Residue by residue: a minibinder for the bacterial RQC P-site tRNA stabilizing factor

The most distinctive residue of this site is an arginine that sits on a β-strand beside greasy neighbours, so a binder has to deal with a positive charge and an oily surface in the same place. The target is the RQC P-site tRNA stabilizing factor, a bacterial protein that helps deal with stalled ribosomes.

Target sequence: MRLDKYLKISRLIKRRTVANEACDAGRVLVNEQQVRASYQVKPGDIIEINMGTRAVRVEVLSVQENVGKNDAPLLYRLLR

That arginine is R54. Around it lie I49, M51, A55 and V56, with Y76 and L78 on a neighbouring stretch of strand. More positive charge flanks this patch: R15 in one loop, R27 in another, and R80 near the chain's end. The binder is a 79-residue helical minibinder.

Starting binder sequence: SLEEVREAFRELWRLLREGKASEEELLRAWDRYAEAAERALSPEKYDKAYHDMFIILLNAGDPDYDVDEEMREVEKLEQ

The predicted pose of the binder on its target:
């Protein structure tokens, strides 16, 4: 599954165009590396989203489609 | 204190509704909220508040993103 789609279905970044812009700007890292929005996400990946000097980090737990709003947080684990 | 959290939360929500704050102004208001929440909320509630508010700020520029609905959900963590 593409990173931009994963960010949308997990509700971390609602719009894929916003996710694409964030990836191109280097604000989204996977396993500490800048990636394109087309990166294929897999379980165990660490996604970091940056805004200024602040960040949210999540571990990918599942890569599945058709997840309801209330189940979207189950796709990842929030990291400190 | 919870009162400090509520005050910082209302200020951040005001800035988001006005739509005129720079990214730097929003992040400073968020820092005040996060500091108050860390002191007043349980660790689990603080982690959720930090994460959910970060996502709101990340998506707030999207005209289709319902900032008010999302802020109401975070507000429940102050109970």
């Amino acid at each position: 599954m593409r990173l931009d789609k994963y960010l949308k279905i997990s509700r971390l970044i609602k719009r894929r165009t916003v996710a694409n812009e964030a990836c191109d700007a280097g604000r989204v890292l996977v396993n500490e590396q800048q990636v394109r929005a087309s990166y294929q996400v897999k379980p165990g990946d660490i996604i970091e989203i940056n805004m200024g000097t602040r960040a949210v980090r999540v571990e990918v737990l599942s890569v599945q489609e058709n997840v309801g709003k209330n189940d979207a947080p189950l796709l990842y684990r929030l990291l400190r | 204190s919870l009162e400090e959290v509520r005050e910082a939360f209302r200020e951040l929500w005001r800035l988001l509704r006005e739509g005129k704050a720079s990214e730097e102004e929003l992040l400073r208001a968020w820092d005040r909220y996060a500091e108050a929440a860390e002191r007043a909320l349980s660790p689990e509630k603080y982690d959720k508040a930090y994460h959910d508010m970060f996502i709101i700020l990340l998506n707030a520029g999207d005209p289709d993103y319902d900032v008010d609905e999302e802020m109401r959900e975070v507000e429940k963590l102050e109970q």

Helices 2 and 3 of the binder supplied most of the contacts. F54 and L58 covered the greasy strands, D31 paired with the target's R54, and D62 and D64 paired with its R15. Every structure here is a computed model, and every verdict on binding was read from those models, not measured at the bench. Each variant was compared with the best design so far, called the parent.

The first variant carried D31→Y/F54→M. D31, on helix 2, formed a salt bridge with the target's R54. F54, on helix 3, lay across I49, N50, M51, R54, A55 and V56. Benchmarked against the parent, the variant ranked lower for predicted binding, so the starting design stayed the parent. The model gave no reliable placement for either new side chain. One likely factor is that tyrosine has no negative charge to offer R54, but the two swaps were not separated.

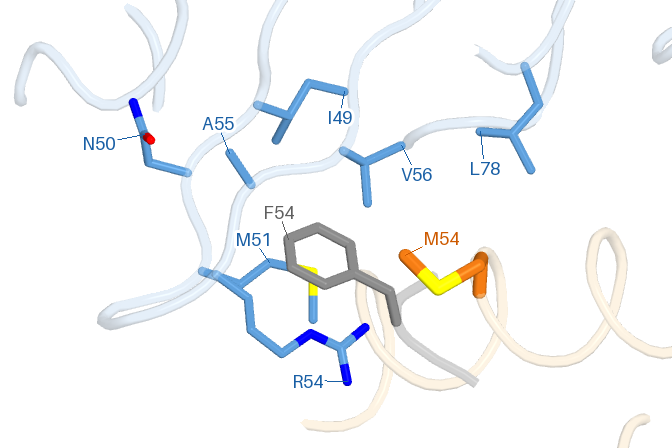
D31→Y/F54→M, showing F54→M near the target's I49, N50, M51, R54, A55, V56 and L78, with the old side chain gray, the new one orange and the target blue. The close-ups each come from a single predicted structure, whose polar contacts are dashed; the text goes by what most predictions agree on, which may be fewer bonds.

Next came N59→Y, alone. N59 sat near the end of helix 3, where its side chain hydrogen-bonded to the backbone of the target's L12 and K14. The N59→Y variant bound the target much worse, by prediction, and was dropped. The new complex could not be modelled with confidence, so no replacement contacts can be described. Tyrosine is much bulkier than asparagine, and probably could not fit where the small amide had been.

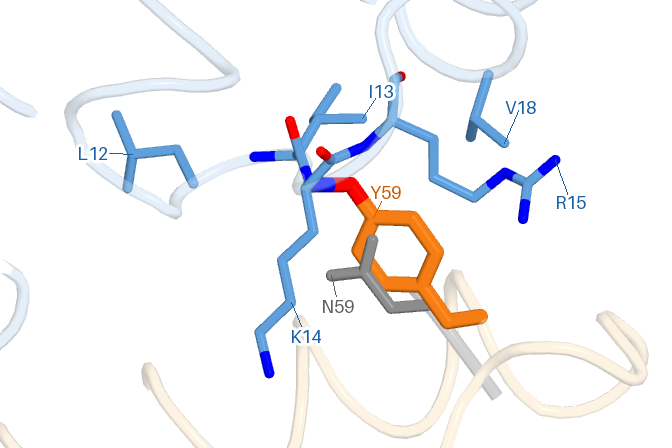
N59→Y beside the target's L12, I13, K14, R15 and V18.

The third variant was E23→Y. E23, on helix 2, made only marginal contact with the target's M51. Predicted binding by this variant resembled that of the parent, and the swap was not carried forward. Y23 settled against M51 and its side chain hydrogen-bonded to the backbone of G52. Those look like useful additions, and the contacts do not show why they brought no predicted gain.

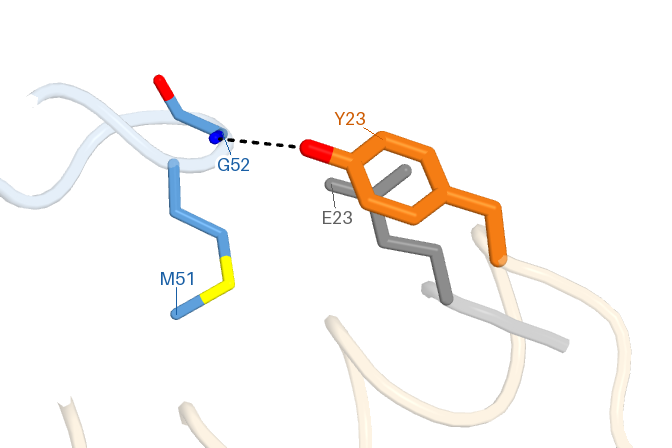
E23→Y near the target's M51 and G52.

H51→L was tried next. H51, in helix 3, hydrogen-bonded to the target's Y76 and lay against Y76 and L78. The swap left the design a stronger binder, by prediction, and this variant became the new parent. L51 gave up the hydrogen bond but covered V56 as well as Y76 and L78, while the binder's D47 now also touched L78. A wholly greasy side chain probably suits this mostly greasy pocket better than a polar ring does.

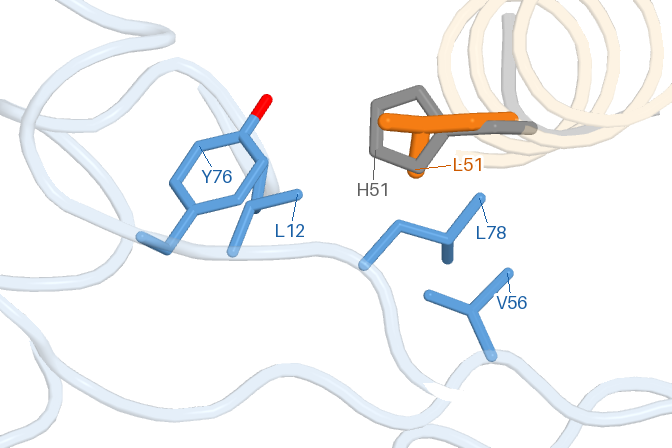
H51→L facing the target's L12, V56, Y76 and L78.

Y50→L followed, one position earlier on helix 3. In the parent, the side chain of Y50 hydrogen-bonded to the backbone of A55 and its ring rested on V56. The Y50→L variant was predicted to lose affinity for the target, and the parent was kept. L50 found no lasting contact, and the binder's W30 lost its hold on M51. Leucine cannot make tyrosine's hydrogen bond, which may account for part of the drop in this setting.

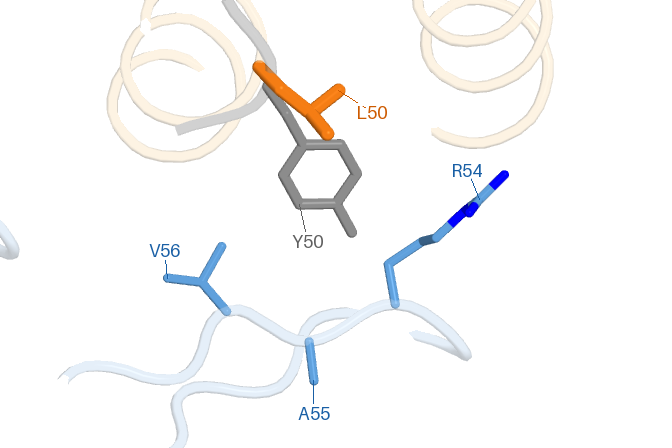
Y50→L near the target's R54, A55 and V56.

The following variant combined F54→V/L58→R, both on helix 3. F54 covered I49, N50, M51, A55 and V56, and L58 lay against I49. Status of F54→V/L58→R: predicted affinity sharply diminished versus the parent, which stayed in place. Neither new side chain could be placed with confidence. Putting a charged arginine against greasy I49 is a plausible cause, as is the smaller valine, but the pair cannot tell them apart.

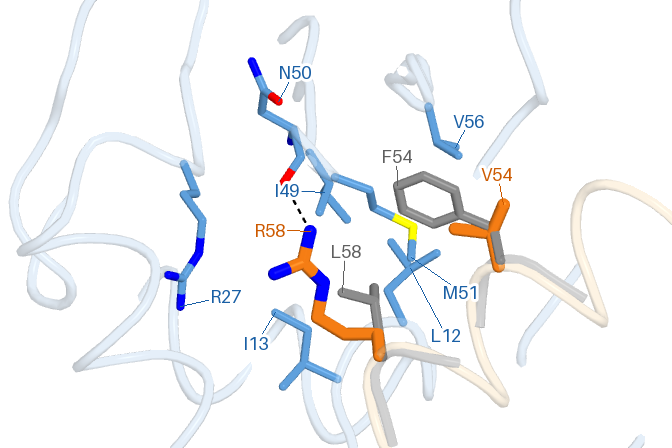
F54→V/L58→R near the target's L12, I13, R27, I49, N50, M51 and V56.

G61→K/E70→K altered the binder's edge. G61, at the end of helix 3, had no steady contact with the target, while E70, on helix 4, formed a salt bridge with the target's K69. Benchmarked against the parent, the variant ranked higher for predicted binding, and both lysines were carried forward. In this model K61 still touched nothing steadily, and K70 placed a like charge near K69. By charge alone the second change should hurt, so the contacts do not explain the gain.

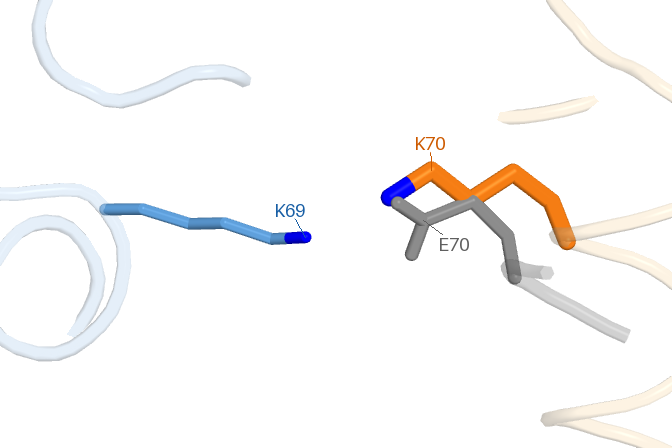
G61→K/E70→K, showing E70→K beside the target's K69.

Y50→L came back, now as Y50→L/L57→I. In the parent, Y50 rested on R54 and V56 and its side chain hydrogen-bonded to the backbone of A55. L57, also on helix 3, lay against M51. The variant bound the target far worse, by prediction, and the parent was retained. L50 again had no steady contact, though I57 kept its touch on M51. Around them, D31 exchanged its salt bridge with R54 for contacts with T53, including a hydrogen bond to its backbone, W30 gained a hydrogen bond to the backbone of M51, F54 let go of A55 and L58 let go of I49. Losing the tyrosine's polar contact may have contributed, but the swaps came together.

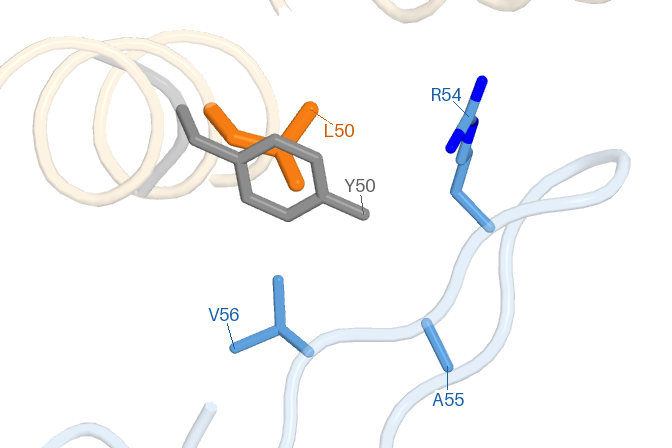
Y50→L/L57→I, showing Y50→L near the target's R54, A55 and V56.

V5→A sat far from all this, on helix 1, where V5 had no steady contact with the target. Predicted binding by the V5→A variant trailed that of the parent, so the valine stayed. A5 touched nothing either, and the binder's E69 even gained a salt bridge with the target's K69. The contacts do not explain the loss; a smaller side chain may have loosened the binder's own packing.

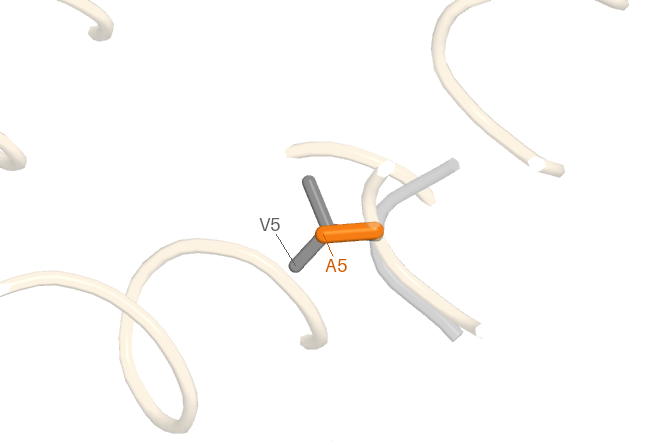
V5→A on helix 1, with no target residue close enough to be drawn.

Four swaps then came at once: L27→I/A34→G/Y50→F/N59→V. On helix 2, L27 lay against M51 and G52, and A34 against R54. On helix 3, Y50 touched R54 and V56 and hydrogen-bonded to the backbone of A55, while N59 held the backbone of L12 and K14 and rested on I13. The combination left the design a far weaker binder, by prediction, and was discarded. None of the new side chains had a trustworthy position. Phenylalanine and valine cannot replace the side-chain hydrogen bonds of Y50 and N59, a likely handicap, though no single swap can be blamed.

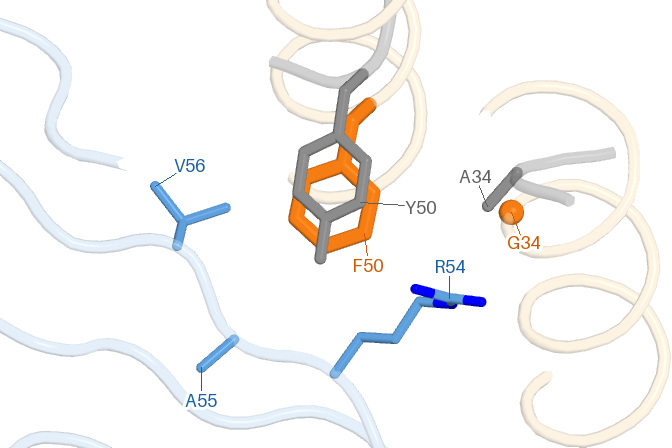
L27→I/A34→G/Y50→F/N59→V, showing Y50→F and A34→G near the target's R54, A55 and V56.

Another foursome was W30→L/A34→V/Y50→L/L57→V. W30, on helix 2, covered M51 and R54, and A34 touched R54. Y50 had the same contacts as before, and L57 lay against M51. This variant was predicted to lose a great deal of affinity for the target, and the parent was kept. L30 kept M51 but lost R54, V34 still met R54, L50 reached V56 and V57 stayed on M51. Elsewhere, F54 gained R54 but lost N50, L58 gained M51 and L51 lost V56. Leucine is smaller than tryptophan and covers less surface, which may have mattered, but the four effects cannot be separated.

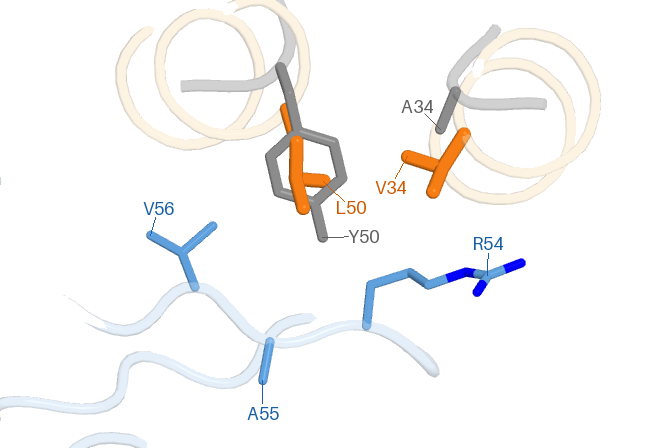
W30→L/A34→V/Y50→L/L57→V, showing Y50→L and A34→V near the target's R54, A55 and V56.

The next variant was L27→E/P43→R/Y50→L/F54→I. L27 touched M51 and G52, and P43, at the start of helix 3, had no steady contact. Y50 made its usual contacts with R54, V56 and the backbone of A55, and F54 covered I49, N50, M51, A55 and V56. Status of the foursome: predicted affinity improved over the parent, and all four swaps were carried forward. The binder's E27 formed a salt bridge with the target's R27, as did E23, and W30 hydrogen-bonded to the backbone of M51. R43 lay against R80 despite the like charge. L50 made only slight contact, and I54 kept I49, M51 and V56. There were losses too: D31 and D47 gave up salt bridges with R54 and R80, and L57 left M51. The new negative charge facing R27 is a reasonable explanation, but the gain belongs to the set.

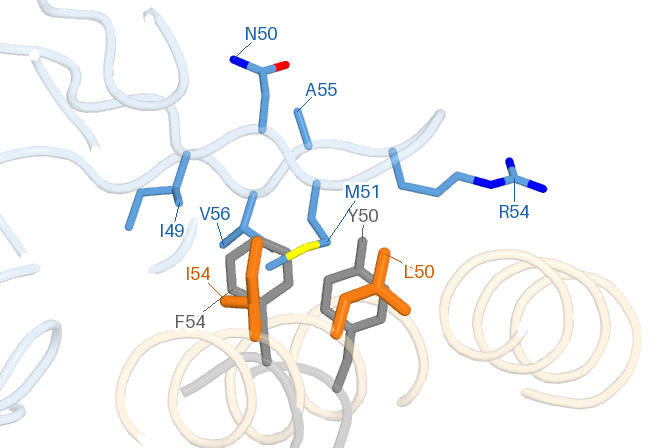
L27→E/P43→R/Y50→L/F54→I, showing Y50→L and F54→I near the target's I49, N50, M51, R54, A55 and V56.

I55→L was a single swap on helix 3, where I55 lay against the target's L12. Benchmarked against the parent, the variant ranked far lower for predicted binding, and isoleucine was kept. L55 still touched L12. L50, I54 and L57 even gained contacts, with R54, A55 and M51 respectively, but D31 lost its contacts with G52 and T53. The two side chains are equally greasy and differ in shape, so fit may matter here, though the contacts hardly explain so large a drop.

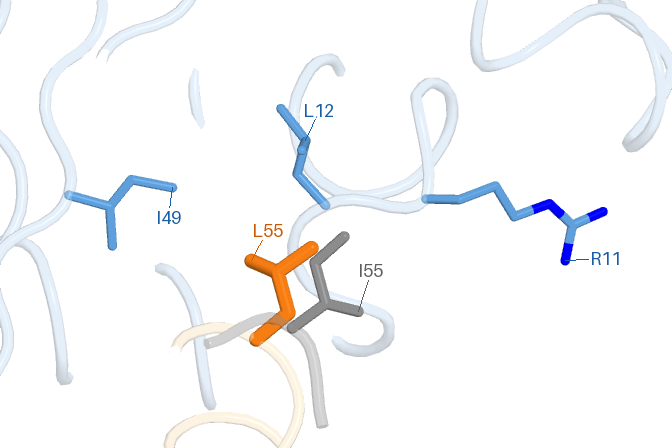
I55→L near the target's R11, L12 and I49.

E35→Q/L51→N came next. E35, on helix 2, barely reached R54, while L51 covered V56 and L78. The variant bound the target much worse, by prediction, and was set aside. Q35 had no steady contact. N51 hydrogen-bonded to Y76 and rested on it, but the whole binder shifted. L50 and I54 moved onto L78, and the backbone of D64 hydrogen-bonded to K14. E23 and E27 lost their salt bridges with the target's R27, and W30 its hydrogen bond to M51. Polar asparagine probably suits the greasy V56 and L78 poorly, though E35→Q was changed too.

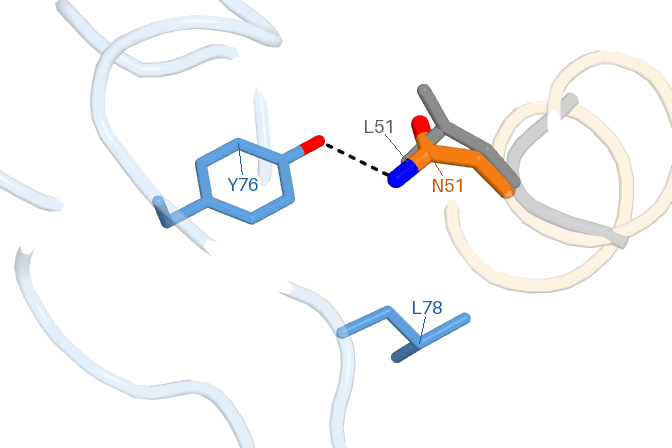
E35→Q/L51→N, showing L51→N near the target's Y76 and L78, with the old binder laid onto the new pose.

K48→Q followed, on helix 3, where K48 only brushed L78. Predicted binding by the K48→Q variant trailed that of the parent, so lysine stayed. Q48 lay more firmly against L78 and L57 regained M51, but E23 and E27 lost their salt bridges with the target's R27 and D31 left G52. Those lost charge pairs may outweigh the small local gain.

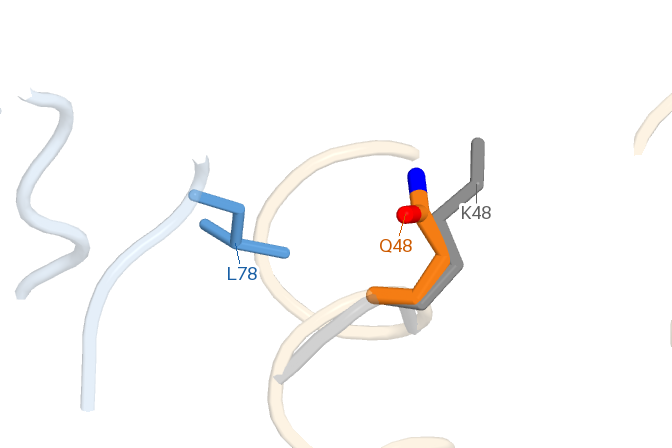
K48→Q beside the target's L78.

The last variant was Y46→Q/L51→M. Y46, on helix 3, barely met R54, and L51 covered V56 and L78. The pair left the design a far weaker binder, by prediction, and was not kept. Q46 had no steady contact, while the binder's new M51 touched V56, Y76 and L78. I54 gained A55 but lost I49, L57 gained the target's M51, D31 left G52 and D47 left L78. Methionine is greasy too, so losing those neighbouring contacts is a likelier reason than polarity, but the two swaps were not separated.

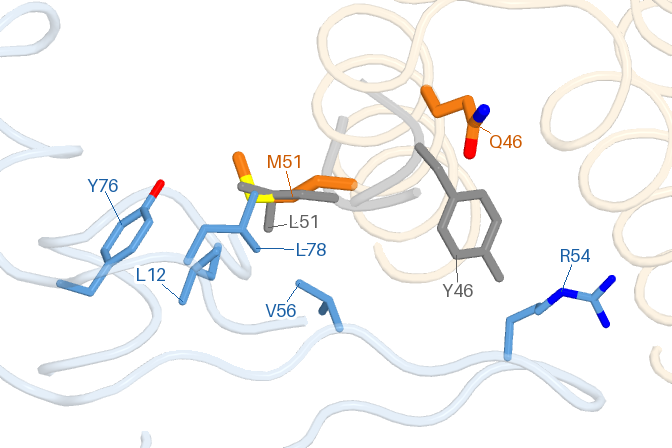
Y46→Q/L51→M near the target's L12, R54, V56, Y76 and L78.

The overall best was therefore the L27→E/P43→R/Y50→L/F54→I variant, which also carried H51→L and G61→K/E70→K. It ranked far better than the starting design, and its interface was modelled with confidence.

Final binder sequence: SLEEVREAFRELWRLLREGKASEEELERAWDRYAEAAERALSREKYDKALLDMIIILLNAKDPDYDVDEKMREVEKLEQ

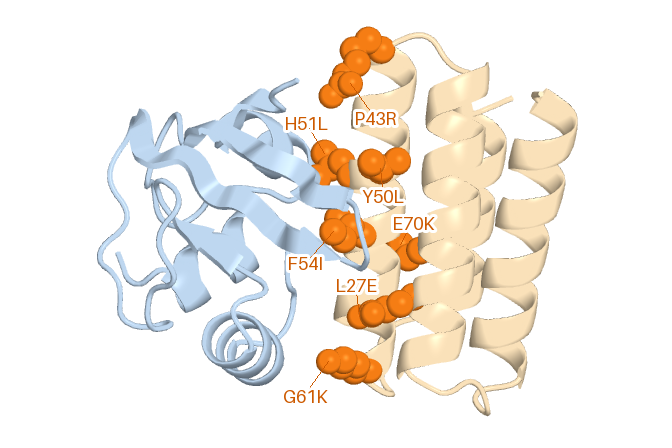
The whole final complex, with the target pale blue, the binder pale orange and the side chains that differ from the start as orange spheres.

What does this target want from a binder? The predictions favor a greasy face on helix 3. Leucine at 51 has the clearest support: it beat histidine in a single swap, while asparagine and methionine fell in pairs. L58, over I13, I49 and M51, should probably stay greasy, since arginine there failed alongside another change. Isoleucine served at 54 within a winning set, and at 55 it was clearly favored over leucine.

N59 is best left alone, because its side chain holds the backbone of L12 and K14; tyrosine failed there alone, and valine failed in a group. Position 50 depends on its surroundings: leucine lost alone, yet belonged to the best design.

On helix 2, the predictions favor acids at 23 and 27 facing the target's R27, with W30 over M51 and R54. D31 now meets G52 and T53, E38 pairs with R54, and D62 and D64 pair with R15. The lysines at 61 and 70 arrived together; K61 is modelled in a salt bridge with E21, but the benefit of K70 is unexplained, as is that of R43 beside R80.

What to avoid is a charge against the greasy strands, bulk at 59, and casual changes at quiet positions such as V5 and K48, where even small swaps were predicted to cost affinity.